# A minibinder against a MarR-type protein, change by change

The starting design is a 73-residue helical minibinder that rests its first two helices, and the loop between them, against an HTH marR-type domain-containing protein.

Target: MGKVSTFSPAQQAEHTSSKVVVALERLSEAFRVLLWQEATQYGLSPIQIQVLTFLLHYPEEKRTVTSLASHFNMTKATISDAVKSLEQKQYLVRKPSTKDTRSHFLQLLKEGRTVAKKVEHFALPLLETVEMAPAKEQAALLEQLMQLIYQLNQQAVITTQHMCFNCQHYTVKKGHYCTLFKLPMKQADLRVDCPVFELREEEE

Starting binder: NSEKEIKKEIKSLLKPAYKVLKYIKNDDGSIDKWLVKIAEKIFKKLKPLEKYMTESDKDLFYHFIDVYNLIQQ

The two are predicted to dock like this:
Amino acid sequence: MGKVSTFSPAQQAEHTSSKVVVALERLSEAFRVLLWQEATQYGLSPIQIQVLTFLLHYPEEKRTVTSLASHFNMTKATISDAVKSLEQKQYLVRKPSTKDTRSHFLQLLKEGRTVAKKVEHFALPLLETVEMAPAKEQAALLEQLMQLIYQLNQQAVITTQHMCFNCQHYTVKKGHYCTLFKLPMKQADLRVDCPVFELREEEE
Amino acid sequence: NSEKEIKKEIKSLLKPAYKVLKYIKNDDGSIDKWLVKIAEKIFKKLKPLEKYMTESDKDLFYHFIDVYNLIQQ
């Protein structure tokens, strides 16, 4: 398996899978370009924009260095450095948890919230491009991307994402199904980052 | 339906109701519209079972209703 170069023009000419991988690489580069444009404008790093955007929308129990590192598939050290820089800029503070005084969560300050709201739209060009497709095609693309993410997680290439396919409550009946809410899930109903996600326990 | 099955159904609906309450309002004040739809479905299933609820179950059920109504404002 894999004796032929994925990126060679000959491989791409003959194999759709190779073209898909190349296209994903180019989309990843486009995503980084959009992040970098916002980073430059605000004197921030791309990671700091991602942290600010996350802290703007996610609940208190997820506002930890550990959760951020897992969410973005980065080391705790990398996230901690970004957080320290944002703290020095007065964009956030660390607060002790009321439930466990040894644990801390990150809280945006007023200026940090203001900046987060300005930069969170960095991916709008990509969003608008996706929105040009019919809704049925958008839903099919979502599921295919989630399948790739799931398989790469199973191979330990990336961390476990909080999506339906990794959730304890996910199963397949006549299609995708959520056992927590006892609901069938159409492609468009699938969550890439579900607020009620629970990690599936290892089998005995 | 037996009383045992009704009480089992009440418990099976209150668990996801608690999850909805916890996450339906984001820290930025925005509302998760997907969870609003889930809340409506849970409410419709729980409402006819109200008379079979214990006091503990009713406390959670009424809290659920209060949060849902506040969000609809």
């Amino acid at each position: 398996m894999g004796k032929v170069s994925t990126f060679s023009p000959a491989q791409q000419a003959e194999h759709t899978s190779s073209k898909v991988v190349v296209a994903l690489e180019r989309l990843s580069e486009a995503f980084r370009v959009l992040l970098w444009q916002e980073a430059t404008q605000y004197g921030l790093s791309p990671i700091q924009i991602q942290v600010l955007t996350f802290l703007l929308h996610y609940p208190e129990e997820k506002r930890t260095v550990t959760s951020l590192a897992s969410h973005f598939n980065m080391t705790k050290a990398t996230i901690s450095d970004a957080v320290k820089s944002l703290e020095q800029k007065q964009y956030l503070v660390r607060k002790p948890s009321t439930k466990d005084t040894r644990s801390h969560f990150l809280q945006l300050l007023k200026e940090g919230r203001t900046v987060a709201k300005k930069v969170e739209h960095f991916a709008l060009p990509l969003l608008e491009t996706v929105e040009m497709a019919p809704a049925k095609e958008q839903a099919a693309l979502l599921e295919q991307l989630m399948q790739l993410i799931y398989q790469l997680n199973q191979q330990a290439v990336i961390t476990t994402q909080h999506m339906c396919f990794n959730c304890q409550h996910y199963t397949v009946k006549k299609g995708h199904y959520c056992t927590l809410f006892k609901l069938p899930m159409k492609q468009a109903d699938l969550r890439v980052d579900c607020p009620v996600f629970e990690l599936r326990e290892e089998e005995e | 339906n037996s009383e045992k099955e009704i009480k089992k159904e009440i418990k099976s609906l209150l668990k996801p109701a608690y999850k909805v309450l916890k996450y339906i309002k984001n820290d930025d004040g925005s509302i998760d519209k997907w969870l609003v739809k889930i809340a409506e479905k849970i409410f419709k299933k729980l409402k006819p079972l109200e008379k079979y609820m214990t006091e503990s179950d009713k406390d959670l059920f009424y809290h659920f209703i209060d949060v849902y109504n506040l969000i609809q404002q």

On the binder's first helix, P16 lies against target L180 and F181, V20 against F181, and Y23 against P195 and V196. From the second helix, W34, L35 and I38 also gather around target F181. The loop is acidic, with D27, D28 and D32 meeting target R63, H57 and R191, respectively.

All structures here are predictions, and every shift in binding is computed from them rather than measured. Each step is compared with the parent sequence, the best design so far.

## Step 1: P16L and W34Y

With P16L and W34Y, predicted binding is weaker. Both original side chains touch target F181, so the fit there may suffer, but the variant cannot be placed reliably and neither change can be blamed alone.

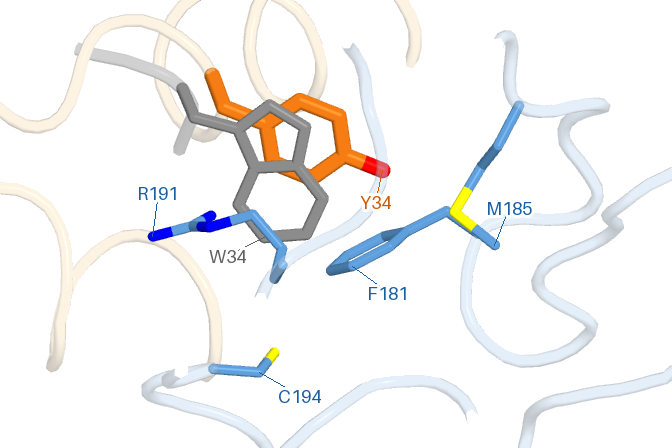
W34Y beside target F181, R191 and C194, with the old side chain gray, the new one orange and target residues blue. Dashes in these pictures mark polar contacts in a single prediction; the discussion ignores those that don't recur across predictions.

## Step 2: Y23L and D32E

Y23L with D32E also weakens predicted binding. Leucine cannot make the tyrosine's hydrogen bond to target E61, and glutamate lengthens the side chain paired with target R191. Either could matter; the modelled complex is too uncertain to say.

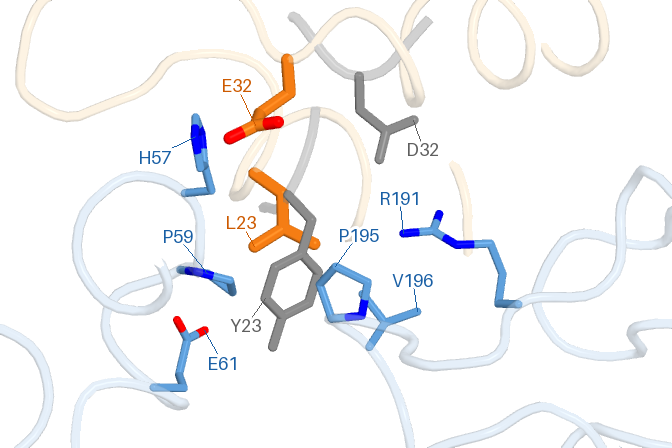
Y23L and D32E with target E61, R191, P195 and V196.

## Step 3: L35I

Predicted binding is weaker for L35I. The leucine sits against target F181, and isoleucine, branching nearer the backbone, may suit that spot or the helix less well. No dependable structure is available to check this.

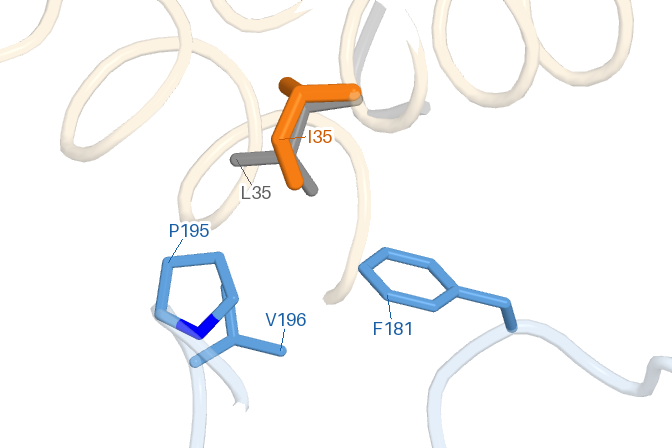
L35I near target F181, P195 and V196.

## Step 4: W34Q

W34Q makes predicted binding stronger and enters the parent sequence. Tryptophan lies against target F181, R191 and C194. Glutamine stays against R191 and hydrogen-bonds both to it and to the backbone of target D189. These polar contacts seem to be worth more here than aromatic bulk.

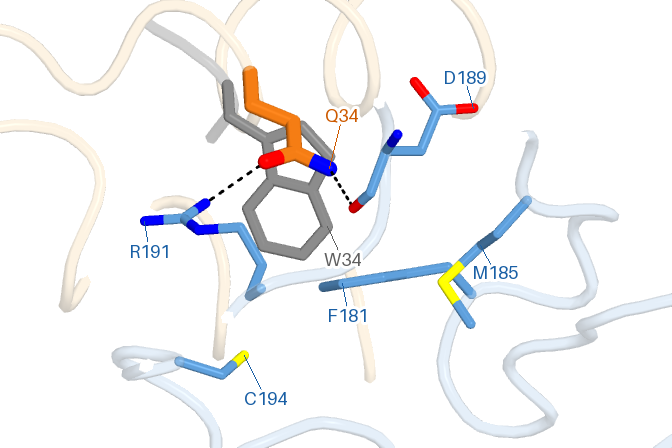
W34Q among target F181, D189, R191 and C194.

## Step 5: S12D and Q34R

Together, S12D and Q34R leave predicted binding much weaker. They replace the hydrogen-bond partners of target K182, D189 and R191. An arginine beside target R191 may be repelled, though that is conjecture with two changes and no trustworthy placement.

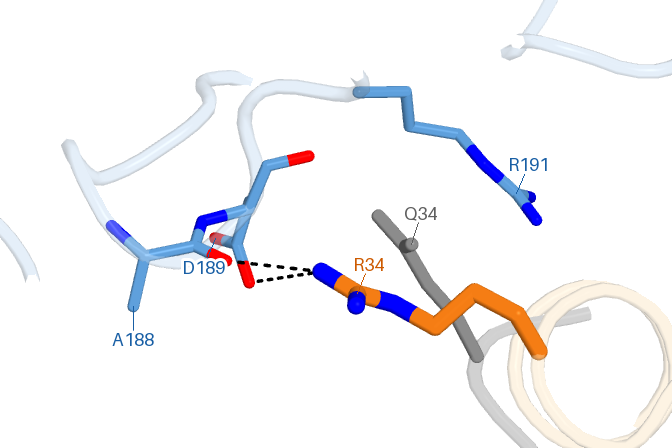
Q34R beside target A188, D189 and R191.

## Step 6: Y23W and D32E

Pairing Y23W with D32E gives weaker predicted binding. The larger ring might crowd target P195 and V196, but the new geometry is unresolved. Since step 2 also includes D32E, a disturbed salt bridge to target R191 could underlie both results.

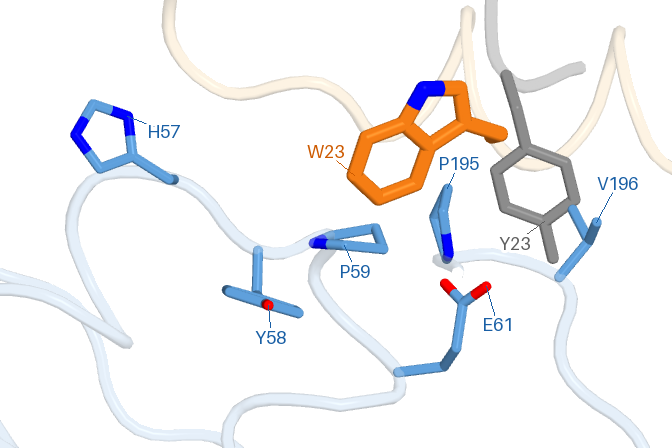
Y23W with target P59, E61, P195 and V196.

## Step 7: D28V, D32N and L35T

Predicted binding becomes much weaker with D28V, D32N and L35T. The loop gives up the acids facing target H57 and R191, and a small polar residue replaces the leucine on target F181. All are plausible costs, but the prediction offers no firm arrangement to inspect.

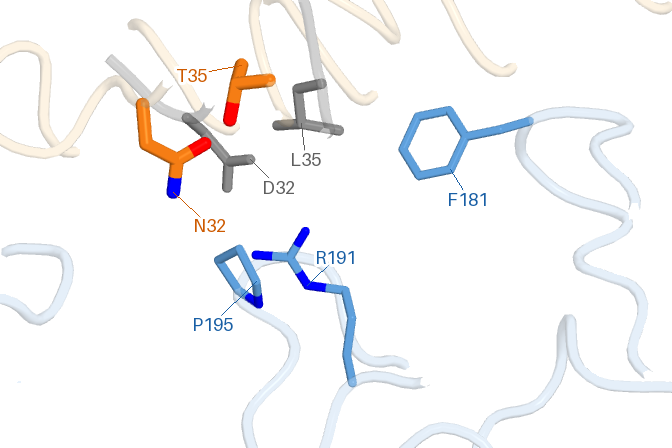
D32N and L35T near target F181, R191 and P195.

## Step 8: D28E

D28E yields much stronger predicted binding and is carried forward. Aspartate hydrogen-bonds to target H57, whereas glutamate lies against target L56 and R113 and forms salt bridges with R113 and K117. One extra methylene apparently brings the charge within reach of this basic patch.

Nearby, binder K22 now pairs with target E61 and binder Y23 meets target P59, while binder D27 loses its hydrogen bond to the backbone of target E60.

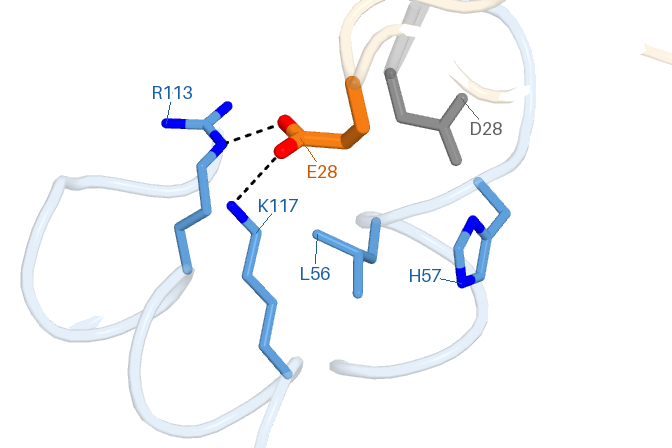
D28E with target L56, H57, R113 and K117.

## Step 9: Y23M

Y23M weakens predicted binding. Methionine still touches target P59 and P195, but loses V196 and the hydrogen bond to E61; binder K22 also lets go of E61. New contacts from binder L35 and K45 do not appear to compensate. Tyrosine probably suits this site because it supplies both a flat surface and a hydroxyl.

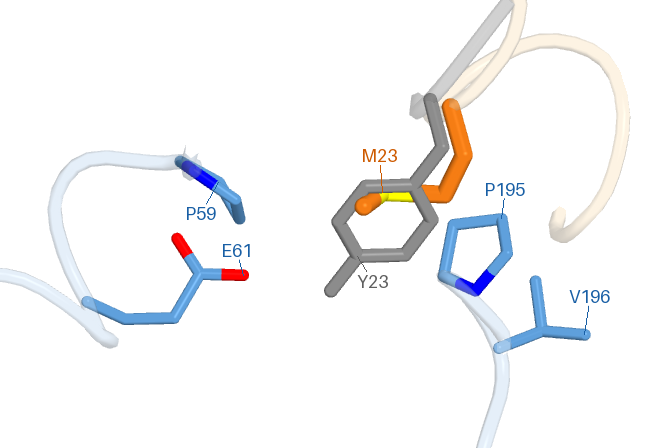
Y23M among target P59, E61, P195 and V196.

## Step 10: G29I

G29I leaves predicted binding essentially unchanged, so glycine stays. Isoleucine reaches target H57 and Y58, where glycine has no lasting contact, but its neighbors rearrange. Among other shifts, target R63 switches from binder D27 to E28, and binder Y23 trades its hydrogen bond to target E61 for one to the P195 backbone. Gains and losses may simply cancel.

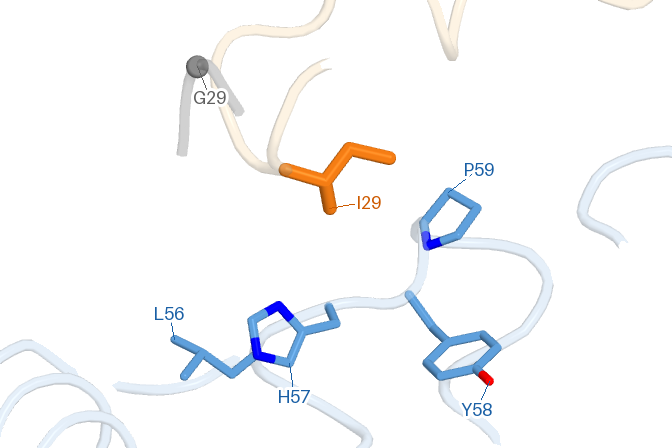
G29I near target H57 and Y58, with the old binder superimposed on the new pose.

## Step 11: E28R

With E28R, predicted binding is weaker. The salt bridges to target R113 and K117 disappear, and arginine only grazes L56 and K117. Although binder E9 picks up target K182, the result supports the idea that position 28 needs negative charge as well as length.

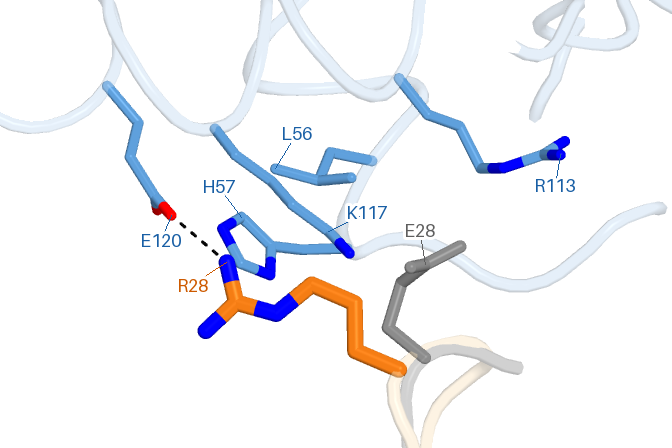
E28R beside target L56, R113 and K117.

## Step 12: K19L and K45R

K19L and K45R together strengthen predicted binding, and both join the parent sequence. Position 19 keeps its contact with target L180 and exchanges a salt bridge to E198 for nonpolar contact with V196. At position 45, lysine merely brushes target K182, while arginine hydrogen-bonds to the backbone of F181 and K182. Binder E9 also pairs with K182. Either change, or both, could account for the gain.

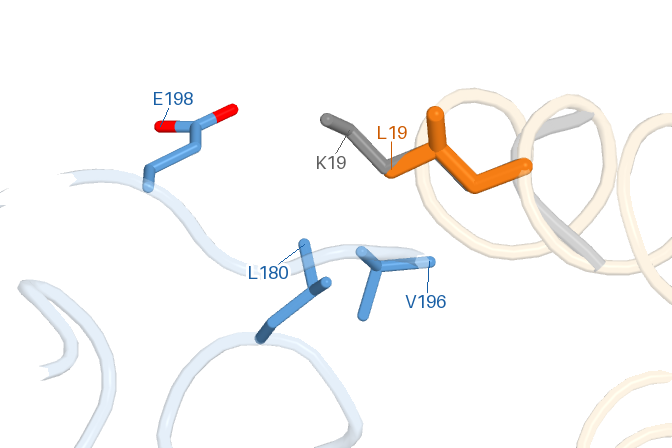
K19L with target L180, V196 and E198.

## Step 13: L13D, D57Q and F64L

Predicted binding is stronger with L13D, D57Q and F64L, and all three are kept. L13 has no regular partner on the target, but aspartate forms a salt bridge with K182. Binder R45 loses its hydrogen bond to that lysine's backbone and settles against it, bringing like charges close, which the new acid may help offset.

Binder positions 57 and 64, on the third helix, make no persistent target contact before or after. L13D is thus the most visible explanation, but it is not tested alone.

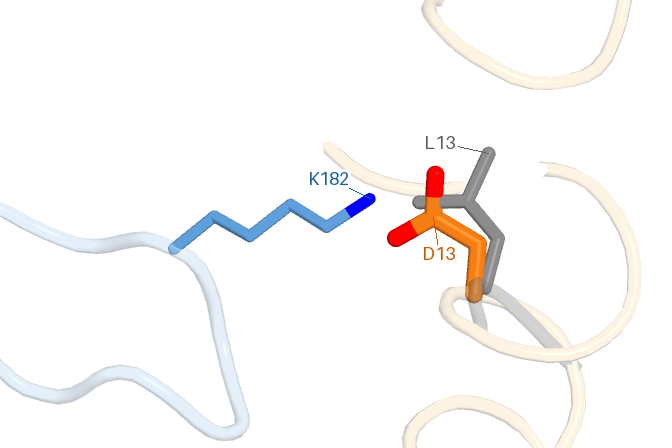
L13D beside target K182.

## Step 14: L19K, N26D and G29I

Combining L19K, N26D and G29I makes predicted binding much weaker. Lysine regains target E198 while still touching L180 and V196, position 26 loses a glancing contact with target H57, and isoleucine rests on target Y58 and P59.

The cost may lie next door: binder Y23 loses target E61 and V196, and binder D27 loses target R63. The same links to E61 and R63 break in step 10 without a net penalty, so the contacts only partly explain this drop.

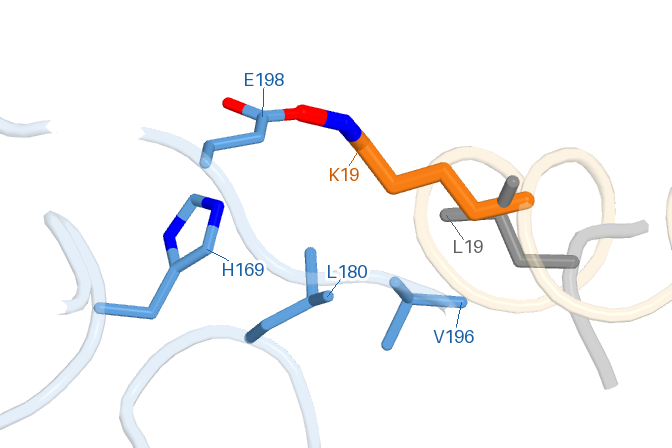
L19K near target L180, V196 and E198.

## Step 15: K8Q

K8Q makes no appreciable difference to predicted binding and is not kept. Neither side chain engages the target consistently, which fits the neutral result.

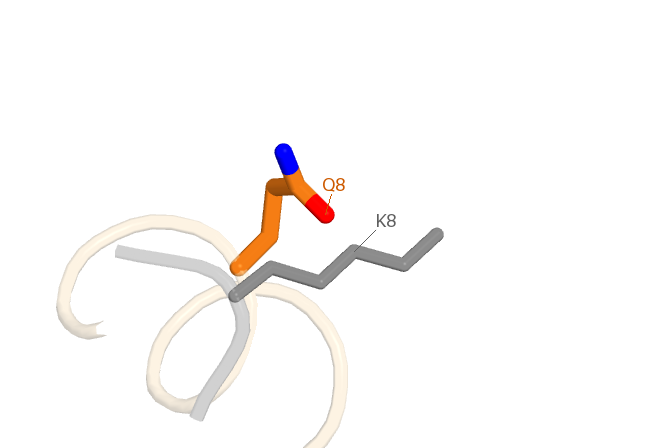
K8Q, with no target residue near enough to be drawn.

## The design with L13D, K19L, D28E, W34Q, K45R, D57Q and F64L

The best design overall comes from step 13. Its predicted binding is much stronger than the starting design's, and its interface is modelled with confidence.

Final binder: NSEKEIKKEIKSDLKPAYLVLKYIKNDEGSIDKQLVKIAEKIFKRLKPLEKYMTESQKDLFYHLIDVYNLIQQ

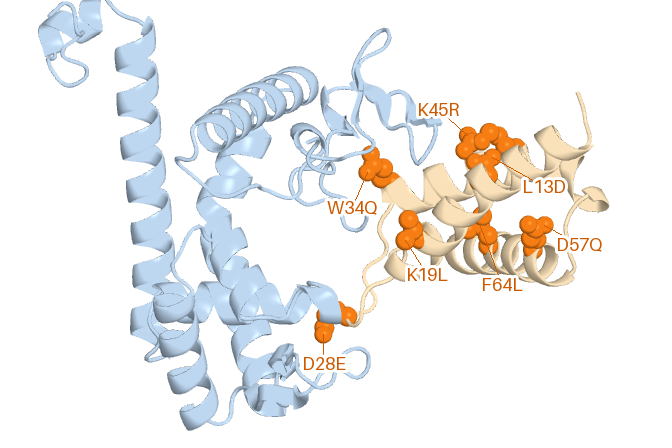
The whole final complex, with the target pale blue, the binder pale orange and side chains that differ from the start as orange spheres.

## What this target wants from a binder

The predictions favor a nonpolar center with polar contacts around it. Binder P16, L19, V20, L35 and I38 cover target L180, F181, L183 and V196. Shape seems to count here, since even isoleucine at 35 weakens predicted binding. At binder position 23 they favor tyrosine, which spans target P59, P195 and V196 while hydrogen-bonding to E61.

Around that center, the clearest preferences are for glutamate at binder position 28, reaching target R113 and K117, and glutamine at 34, bonding to target D189 and R191. Binder D27 and D32 complete the acidic loop, opposite target R63 and R191. Binder D13 and R45, both at target K182, are supported only as parts of combined changes, as is L19.

The predictions argue against a positive charge at binder position 28 and methionine at 23. Less directly, they discourage arginine at 34 and replacing D32. Extra contact alone, as with isoleucine at 29, brings no predicted gain, so each new side chain is best judged together with what its neighbors give up.